Designing a minibinder against Fictibacillus cysteine dioxygenase

An arginine on one of the strands of Fictibacillus cysteine dioxygenase is the most distinctive residue of this site, with a positive charge at the tip of a long side chain. Around it, other basic residues mix with leucines and an isoleucine. The binder is a helical design of 64 residues. All structures and effects described here are predictions, and none rests on a binding measurement.

Target sequence: MSSFLERVHTHFSFTTYPTSEQLRDALHDLQATKADVQPFLQAPEHYPYGRKMIYKTPWLEMLVMHWSKTIDCAPHDHGQSYGWVQLLSGQSSHTLYRVDQQGQPQAIKEKIEPTGSSLRVTNQLVHKMGTAGEEPLITLHVYAPPVSGMKVYDLPKCAVCIVADDCGAWWPEDQRQIVQEMRYSSTRIER

Starting binder: SREEEIREFKERVRELGEGGDREVLARYISKAAGVDLDEALDFLKDIDYRNPLHVPVIAQYFMN

Predicted structure:
């Protein structure tokens, strides 16, 4: 446990914002495994995932997520942050969106991402993830800067909100965690 | 400028995407964005890169 967090510090002790490629290389060099992150897993309960921040500096944050077998996260971005998501266990349904002129996200890419994949995250990119298959989905996330101003979409309501920094990628149950809420027009009926 | 680089990237991706050759497009993306060719090839397998409405997202994914 301390050896894993020591390895994290060794590879991620940047003194400025790293490039996306430096983050990717550091994540590959870390060689994180499911066993390494086991002590940090938090059960999803009724949420899309349990989340635990395991490392934070002024330049970046690293989180471990333990996904629900049945509930996907909402379509969301990561504010101005970039980074990577690595699949340590399980497979993920992964959807990318474009935001149309009315502000509605439209799915444009869907893929089942295999265990071991590293998924690029860029600023303002809207995506959704969830568990695919029977193995538990466990993911390791690194973001630079630490995520703030994340937008989360509720497609049935044609709504989007900015959530508090400690929220996951779902519409908050606690109204105090909604920083700002907005509506957009729908060009199709959600089902 | 970075804005001009992104604009040129979008124009080339639109042109090469309309040409329909995934490898040609992927090699351009890899060179222009400085990403691994295998990543660009893999990304393009599951997106309609010929659709000009998707070009902004391709740029957002690789150039941001």
């Amino acid at each position: 446990m301390s050896s894993f967090l020591e390895r994290v510090h060794t590879h991620f002790s940047f003194t400025t914002y790293p490039t996306s490629e430096q983050l990717r290389d550091a994540l590959h060099d870390l060689q994180a495994t499911k066993a390494d992150v086991q002590p940090f897993l938090q059960a999803p309960e009724h949420y899309p995932y349990g989340r635990k921040m395991i490392y934070k500096t002024p330049w970046l944050e690293m989180l471990v997520m333990h996904w629900s077998k049945t509930i996907d996260c909402a379509p969301h971005d990561h504010g101005q942050s970039y980074g990577w998501v690595q699949l340590l266990s399980g497979q993920s349904s992964h959807t990318l969106y474009r935001v149309d002129q009315q502000g509605q996200p439209q799915a444009i890419k869907e893929k089942i991402e295999p265990t071991g994949s590293s998924l690029r995250v860029t600023n303002q990119l809207v995506h959704k993830m969830g568990t695919a298959g029977e193995e538990p989905l466990i993911t390791l996330h690194v973001y630079a800067p630490p995520v703030s101003g994340m937008k989360v979409y509720d497609l049935p309501k044609c709504a989007v909100c900015i959530v508090a920094d400690d929220c996951g990628a779902w519409w908050p149950e606690d109204q105090r965690q909604i920083v700002q809420e907005m509506r957009y027009s729908s060009t199709r009926i959600e089902r | 400028s970075r804005e001009e680089e992104i604009r040129e990237f979008k124009e080339r991706v639109r042109e090469l995407g309309e040409g329909g050759d995934r490898e040609v497009l992927a090699r351009y993306i890899s060179k222009a964005a400085g990403v691994d060719l295998d990543e660009a090839l893999d990304f393009l397998k599951d997106i309609d890169y010929r659709n000009p409405l998707h070009v902004p997202v391709i740029a957002q994914y690789f150039m941001n």

At the start, the binder's third helix supplies acids: Glu39 pairs with target Arg24 and Arg120, Asp42 with Lys111, and Asp46 with Lys109. Its fourth helix lays Leu53, His54 and Val57 across target Arg98 and Ile108, and Tyr61 against Leu96, Arg120 and Leu125. All mutations are in the binder, each made on the current lead, meaning the best design so far.

The first mutant combines Lys45 to Glu with Leu53 to Glu, and predicted affinity increases. Leu53 only rests against target Arg98, whereas Glu53 keeps that contact and adds a salt bridge. This is a plausible source of the gain, although position 45, with no steady contact, may help by making the binder more negative near a basic surface. Both mutations carry forward.

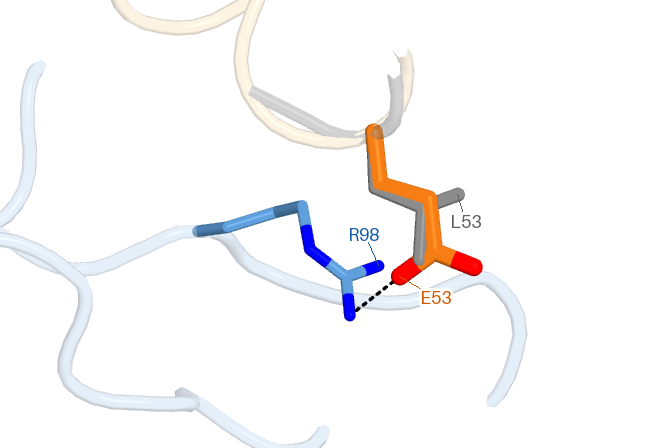
Leu53 to Glu beside target Arg98, with the old side chain in gray, the new one in orange and the target in blue. Each close-up shows one of several predicted models, with close polar atoms joined by dashes; the text follows the consensus of the predictions, so the two can differ.

Glu45 to Ser with His54 to Asn has a strongly negative predicted effect. His54 sits against target Ile108, which the smaller Asn hardly reaches. Binder Asp46 also loses its salt bridge to Lys109, and Glu53 its packing on Arg98, though Asn64 gains contact with target Thr122. Neither mutation can be blamed alone.

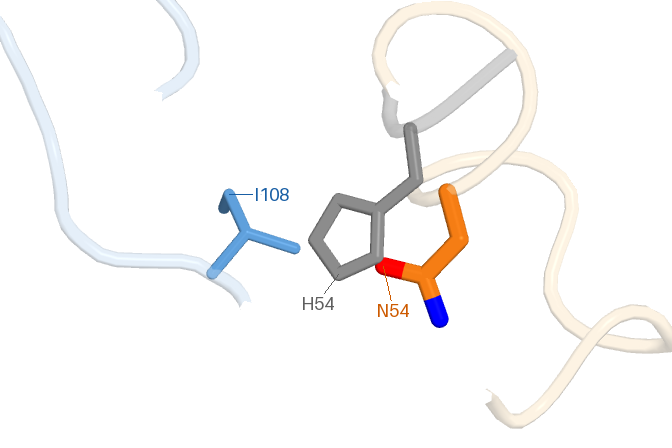
His54 to Asn beside target Ile108.

Asp46 to Glu with Glu53 to Trp is predicted to destabilize the complex greatly. In the lead, these acids pair with target Lys109 and Arg98, respectively. The mutant has no reliably placed binding mode, so it is only an inference that lengthening one acid and replacing the other with a bulky ring spoils the charge pairing.

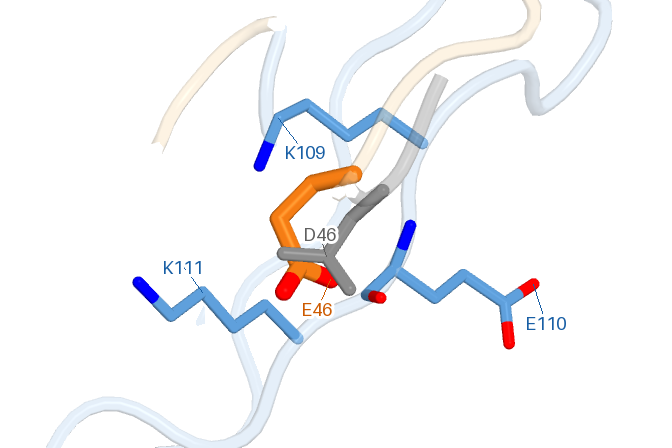
Asp46 to Glu, overlaid on the earlier pose, with target Lys109, Glu110 and Lys111.

With Glu3 to Arg, predicted affinity is essentially unchanged. Neither side chain at this first-helix position holds a contact with the target. Binder Gln60 picks up a hydrogen bond to the backbone of target Gln124, but the lead stays as it is.

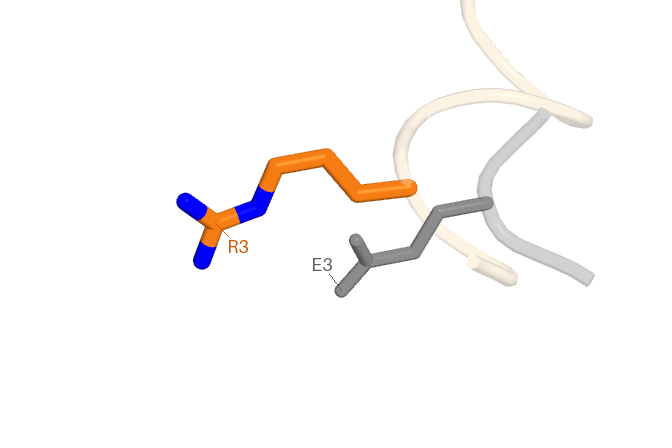
Glu3 to Arg, with no target residue close enough to draw.

Val35 to Phe with Tyr61 to Ser sharply decreases predicted affinity. Loop residue Val35 only grazes target Glu21 and Arg120, while Tyr61 lies against Arg120 and Leu125. No dependable pose remains. Losing the ring is a likely cause, though the added bulk at 35 may contribute.

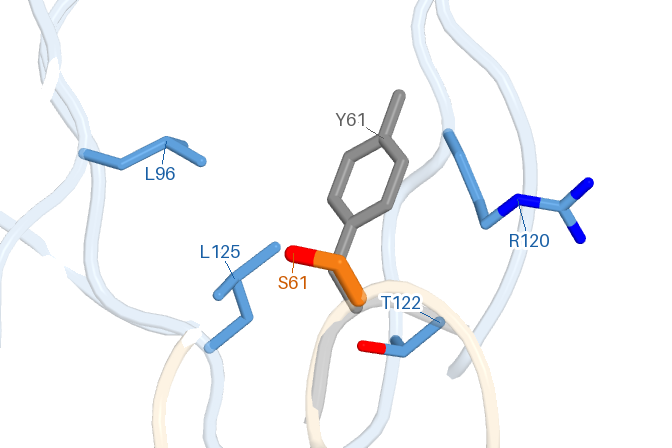
Tyr61 to Ser, overlaid on the earlier pose, with target Leu96, Arg120, Thr122 and Leu125.

For Lys10 to Glu with Val13 to Ala, the predicted effect is positive. Both lie in the first helix and have no steady target contact before or after. Binder Asn64 regains contact with target Thr122, but the contacts do not really explain the gain. This mutant becomes the current lead.

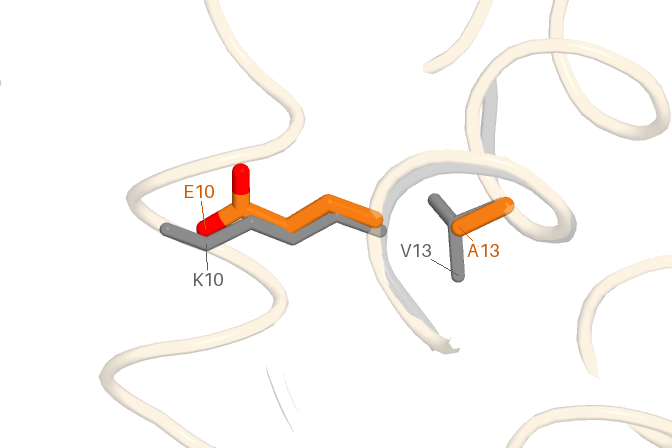
Lys10 to Glu and Val13 to Ala, with no target residue close enough to draw.

Asp36 to Glu with Tyr61 to Gln is predicted to destabilize the complex severely. Loop residue Asp36 only brushes target Arg24. Tyr61 in this lead covers target Leu96, Arg120 and Leu125 and hydrogen bonds to the Arg120 backbone. The mutant cannot be placed with confidence, perhaps because a flexible amide cannot replace a broad aromatic face.

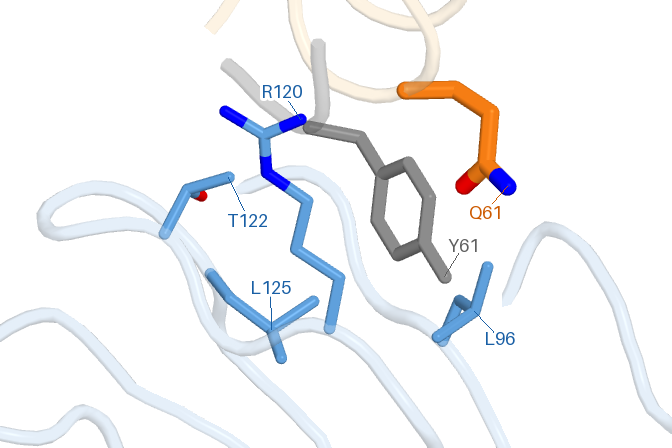
Tyr61 to Gln with target Leu96, Arg120, Thr122 and Leu125.

Pairing His54 to Asn with Asn64 to Gln has a neutral predicted effect. Here Asn54 keeps contact with target Ile108 and hydrogen bonds to Arg98. At the binder's end, Gln64 still touches target Thr122 but lets go of Asn123, while Phe43 and Gln60 gain hydrogen bonds to the target. Gains and losses may cancel, and neither mutation is kept. Asn54 appears tolerable in some settings.

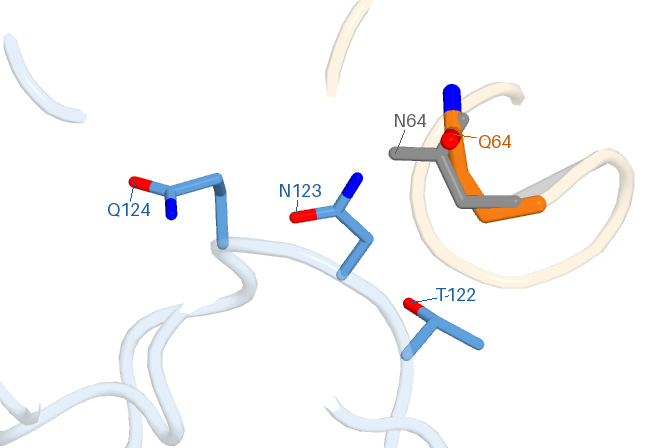
Asn64 to Gln with target Thr122, Asn123 and Gln124.

With the pair Glu53 to Asp and Tyr61 to Phe, predicted affinity decreases. The shorter Asp still touches target Arg98 but loses the salt bridge. Phe stays on Arg120 and Leu125 but gives up Leu96 and, lacking a hydroxyl, the backbone hydrogen bond. Either conservative change could account for the loss.

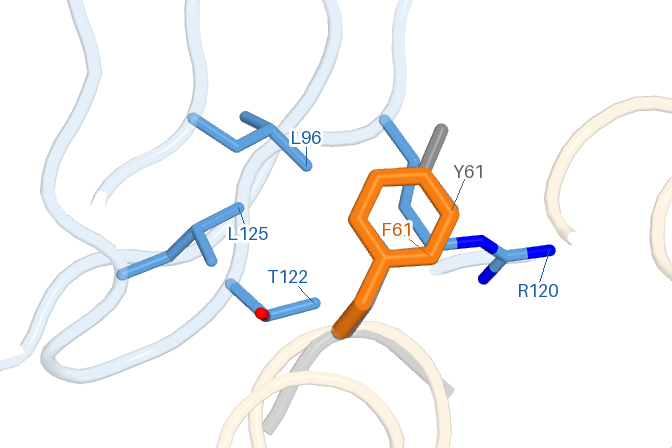
Tyr61 to Phe with target Leu96, Arg120, Thr122 and Leu125.

His54 to Trp, made alone, has a strongly negative predicted effect. Trp still meets target Ile108, but packing is lost elsewhere: binder Asp46 on Lys111, Ile47 on Lys109, and Glu53 on Arg98. The larger ring probably shifts how the binder sits.

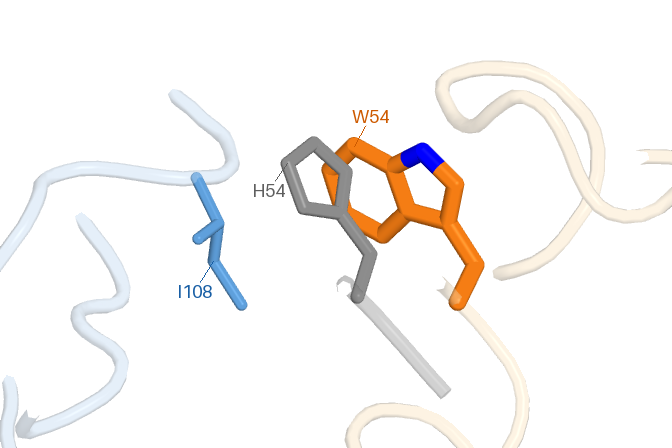
His54 to Trp beside target Ile108.

With Ile47 to Leu and Tyr61 to Asp, predicted affinity falls steeply. Loop residue Ile47 normally leans on target Ile108 and Lys109, and the mutant has no trustworthy pose. A short acid seems a poor match for the leucines under Tyr61, although the altered branching at 47 may also matter.

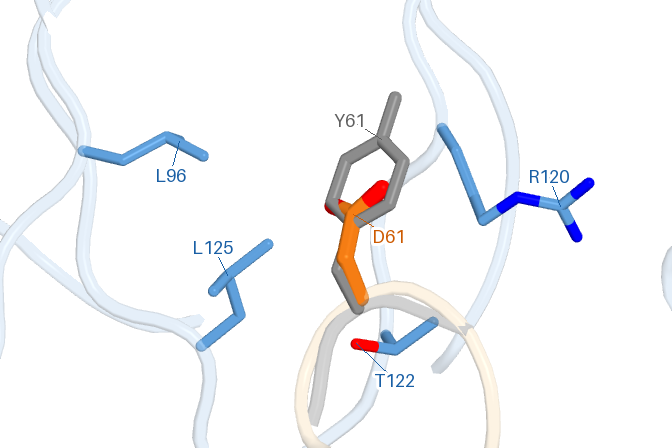
Tyr61 to Asp, overlaid on the earlier pose, with target Leu96, Arg120, Thr122 and Leu125.

Gln60 to Leu is predicted to stabilize the complex. This fourth-helix position keeps its backbone hydrogen bond to target Thr122, and Leu now nestles against Gln124. The added packing, perhaps helped by leucine's preference for helices, appears to outweigh binder Asn64 slipping off Thr122. Leu60 joins the current lead.

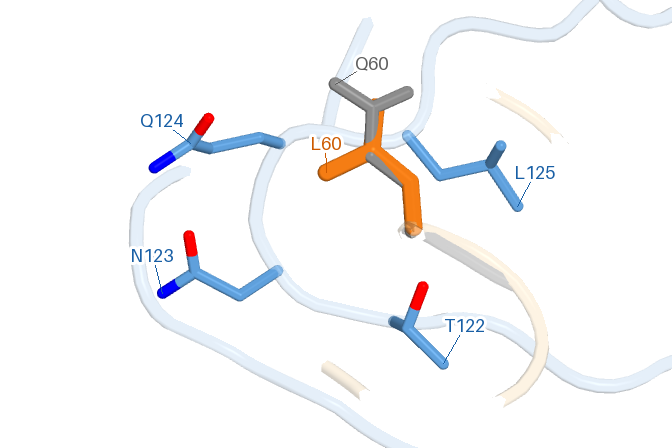
Gln60 to Leu with target Thr122, Asn123, Gln124 and Leu125.

Glu39 to Trp with Tyr61 to Leu gives a large negative predicted effect. Both original residues engage target Arg120, one by charge and the other by packing. No convincing pose survives, plausibly because both holds on that arginine change at once.

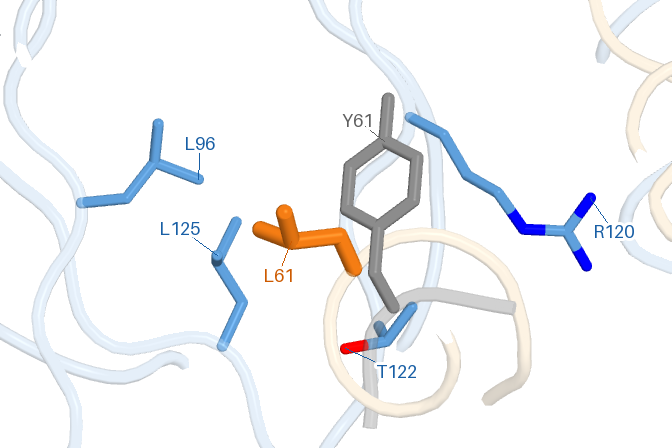
Tyr61 to Leu with target Leu96, Arg120, Thr122 and Leu125.

Leu60 to Gln with Tyr61 to Val greatly decreases predicted affinity, and the binding mode becomes uncertain. Earlier leads are modelled in a defined pose with Gln60, so suspicion falls mainly on Val61, which probably cannot cover target Arg120 and Leu125 as an aromatic ring does.

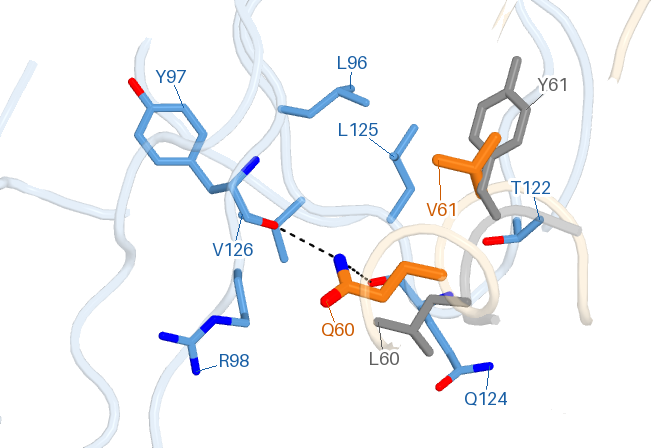
Leu60 to Gln and Tyr61 to Val, with target residues including Leu96, Thr122, Gln124 and Leu125.

Asp36 to Glu with Ile47 to Ala is predicted to destabilize the complex substantially. Position 36 remains at the fringe of target Arg24, and Ala47 still touches Lys109, but binder Asp46 loses its salt bridge to that lysine. Ile47 may help position the lysine, though the two mutations are not separated.

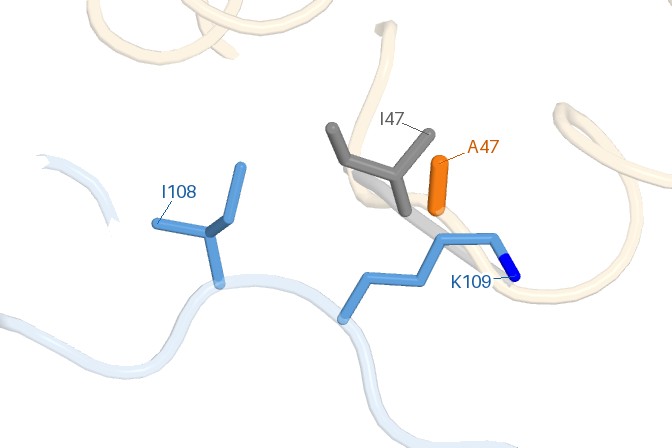
Ile47 to Ala with target Ile108 and Lys109.

For Glu39 to Gly, the predicted effect is negative. The salt bridge to target Arg120 disappears with nothing in its place. That loss is the simplest explanation, and glycine may also loosen the third helix.

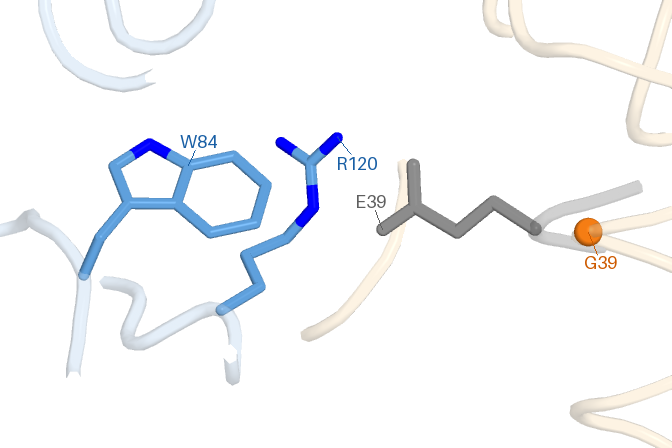
Glu39 to Gly with target Trp84 and Arg120.

The best design overall carries Lys10 to Glu, Val13 to Ala, Lys45 to Glu, Leu53 to Glu and Gln60 to Leu. Its predicted affinity is far above that of the start, and its interface is modelled with confidence.

Final binder: SREEEIREFEERARELGEGGDREVLARYISKAAGVDLDEALDFLEDIDYRNPEHVPVIALYFMN

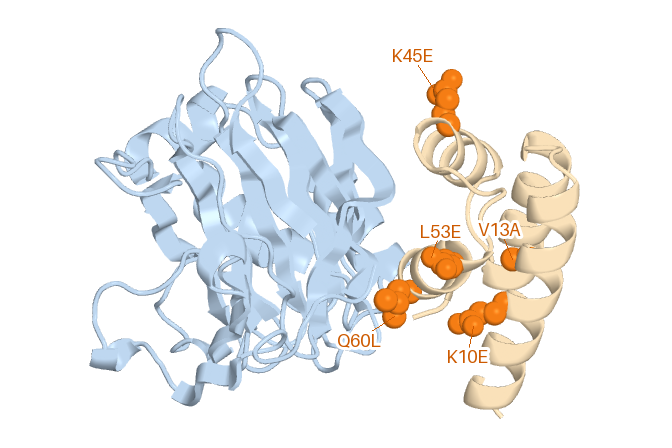
The final complex, with the target in pale blue, the binder in pale orange and the side chains that differ from the start as orange spheres.

The predictions favor a binder that meets this target's basic residues with acids: Glu39 for Arg120, Asp42 for Lys111, Asp46 for Lys109 and Glu53 for Arg98. They also favor nonpolar packing, with binder Phe43 on Leu96 and Lys109, Ile47 on Lys109, Val57 on Arg98 and Ile108, and Leu60 on Gln124. Tyrosine is the preferred residue at binder position 61, since every mutant with a nonaromatic residue there loses a well-defined binding mode, although each also carries a second mutation. The changes to avoid are a bulky Trp at 54, removal of the acid at 39 and, less certainly, shrinking Ile47 or altering the reach of the acids at 46 and 53.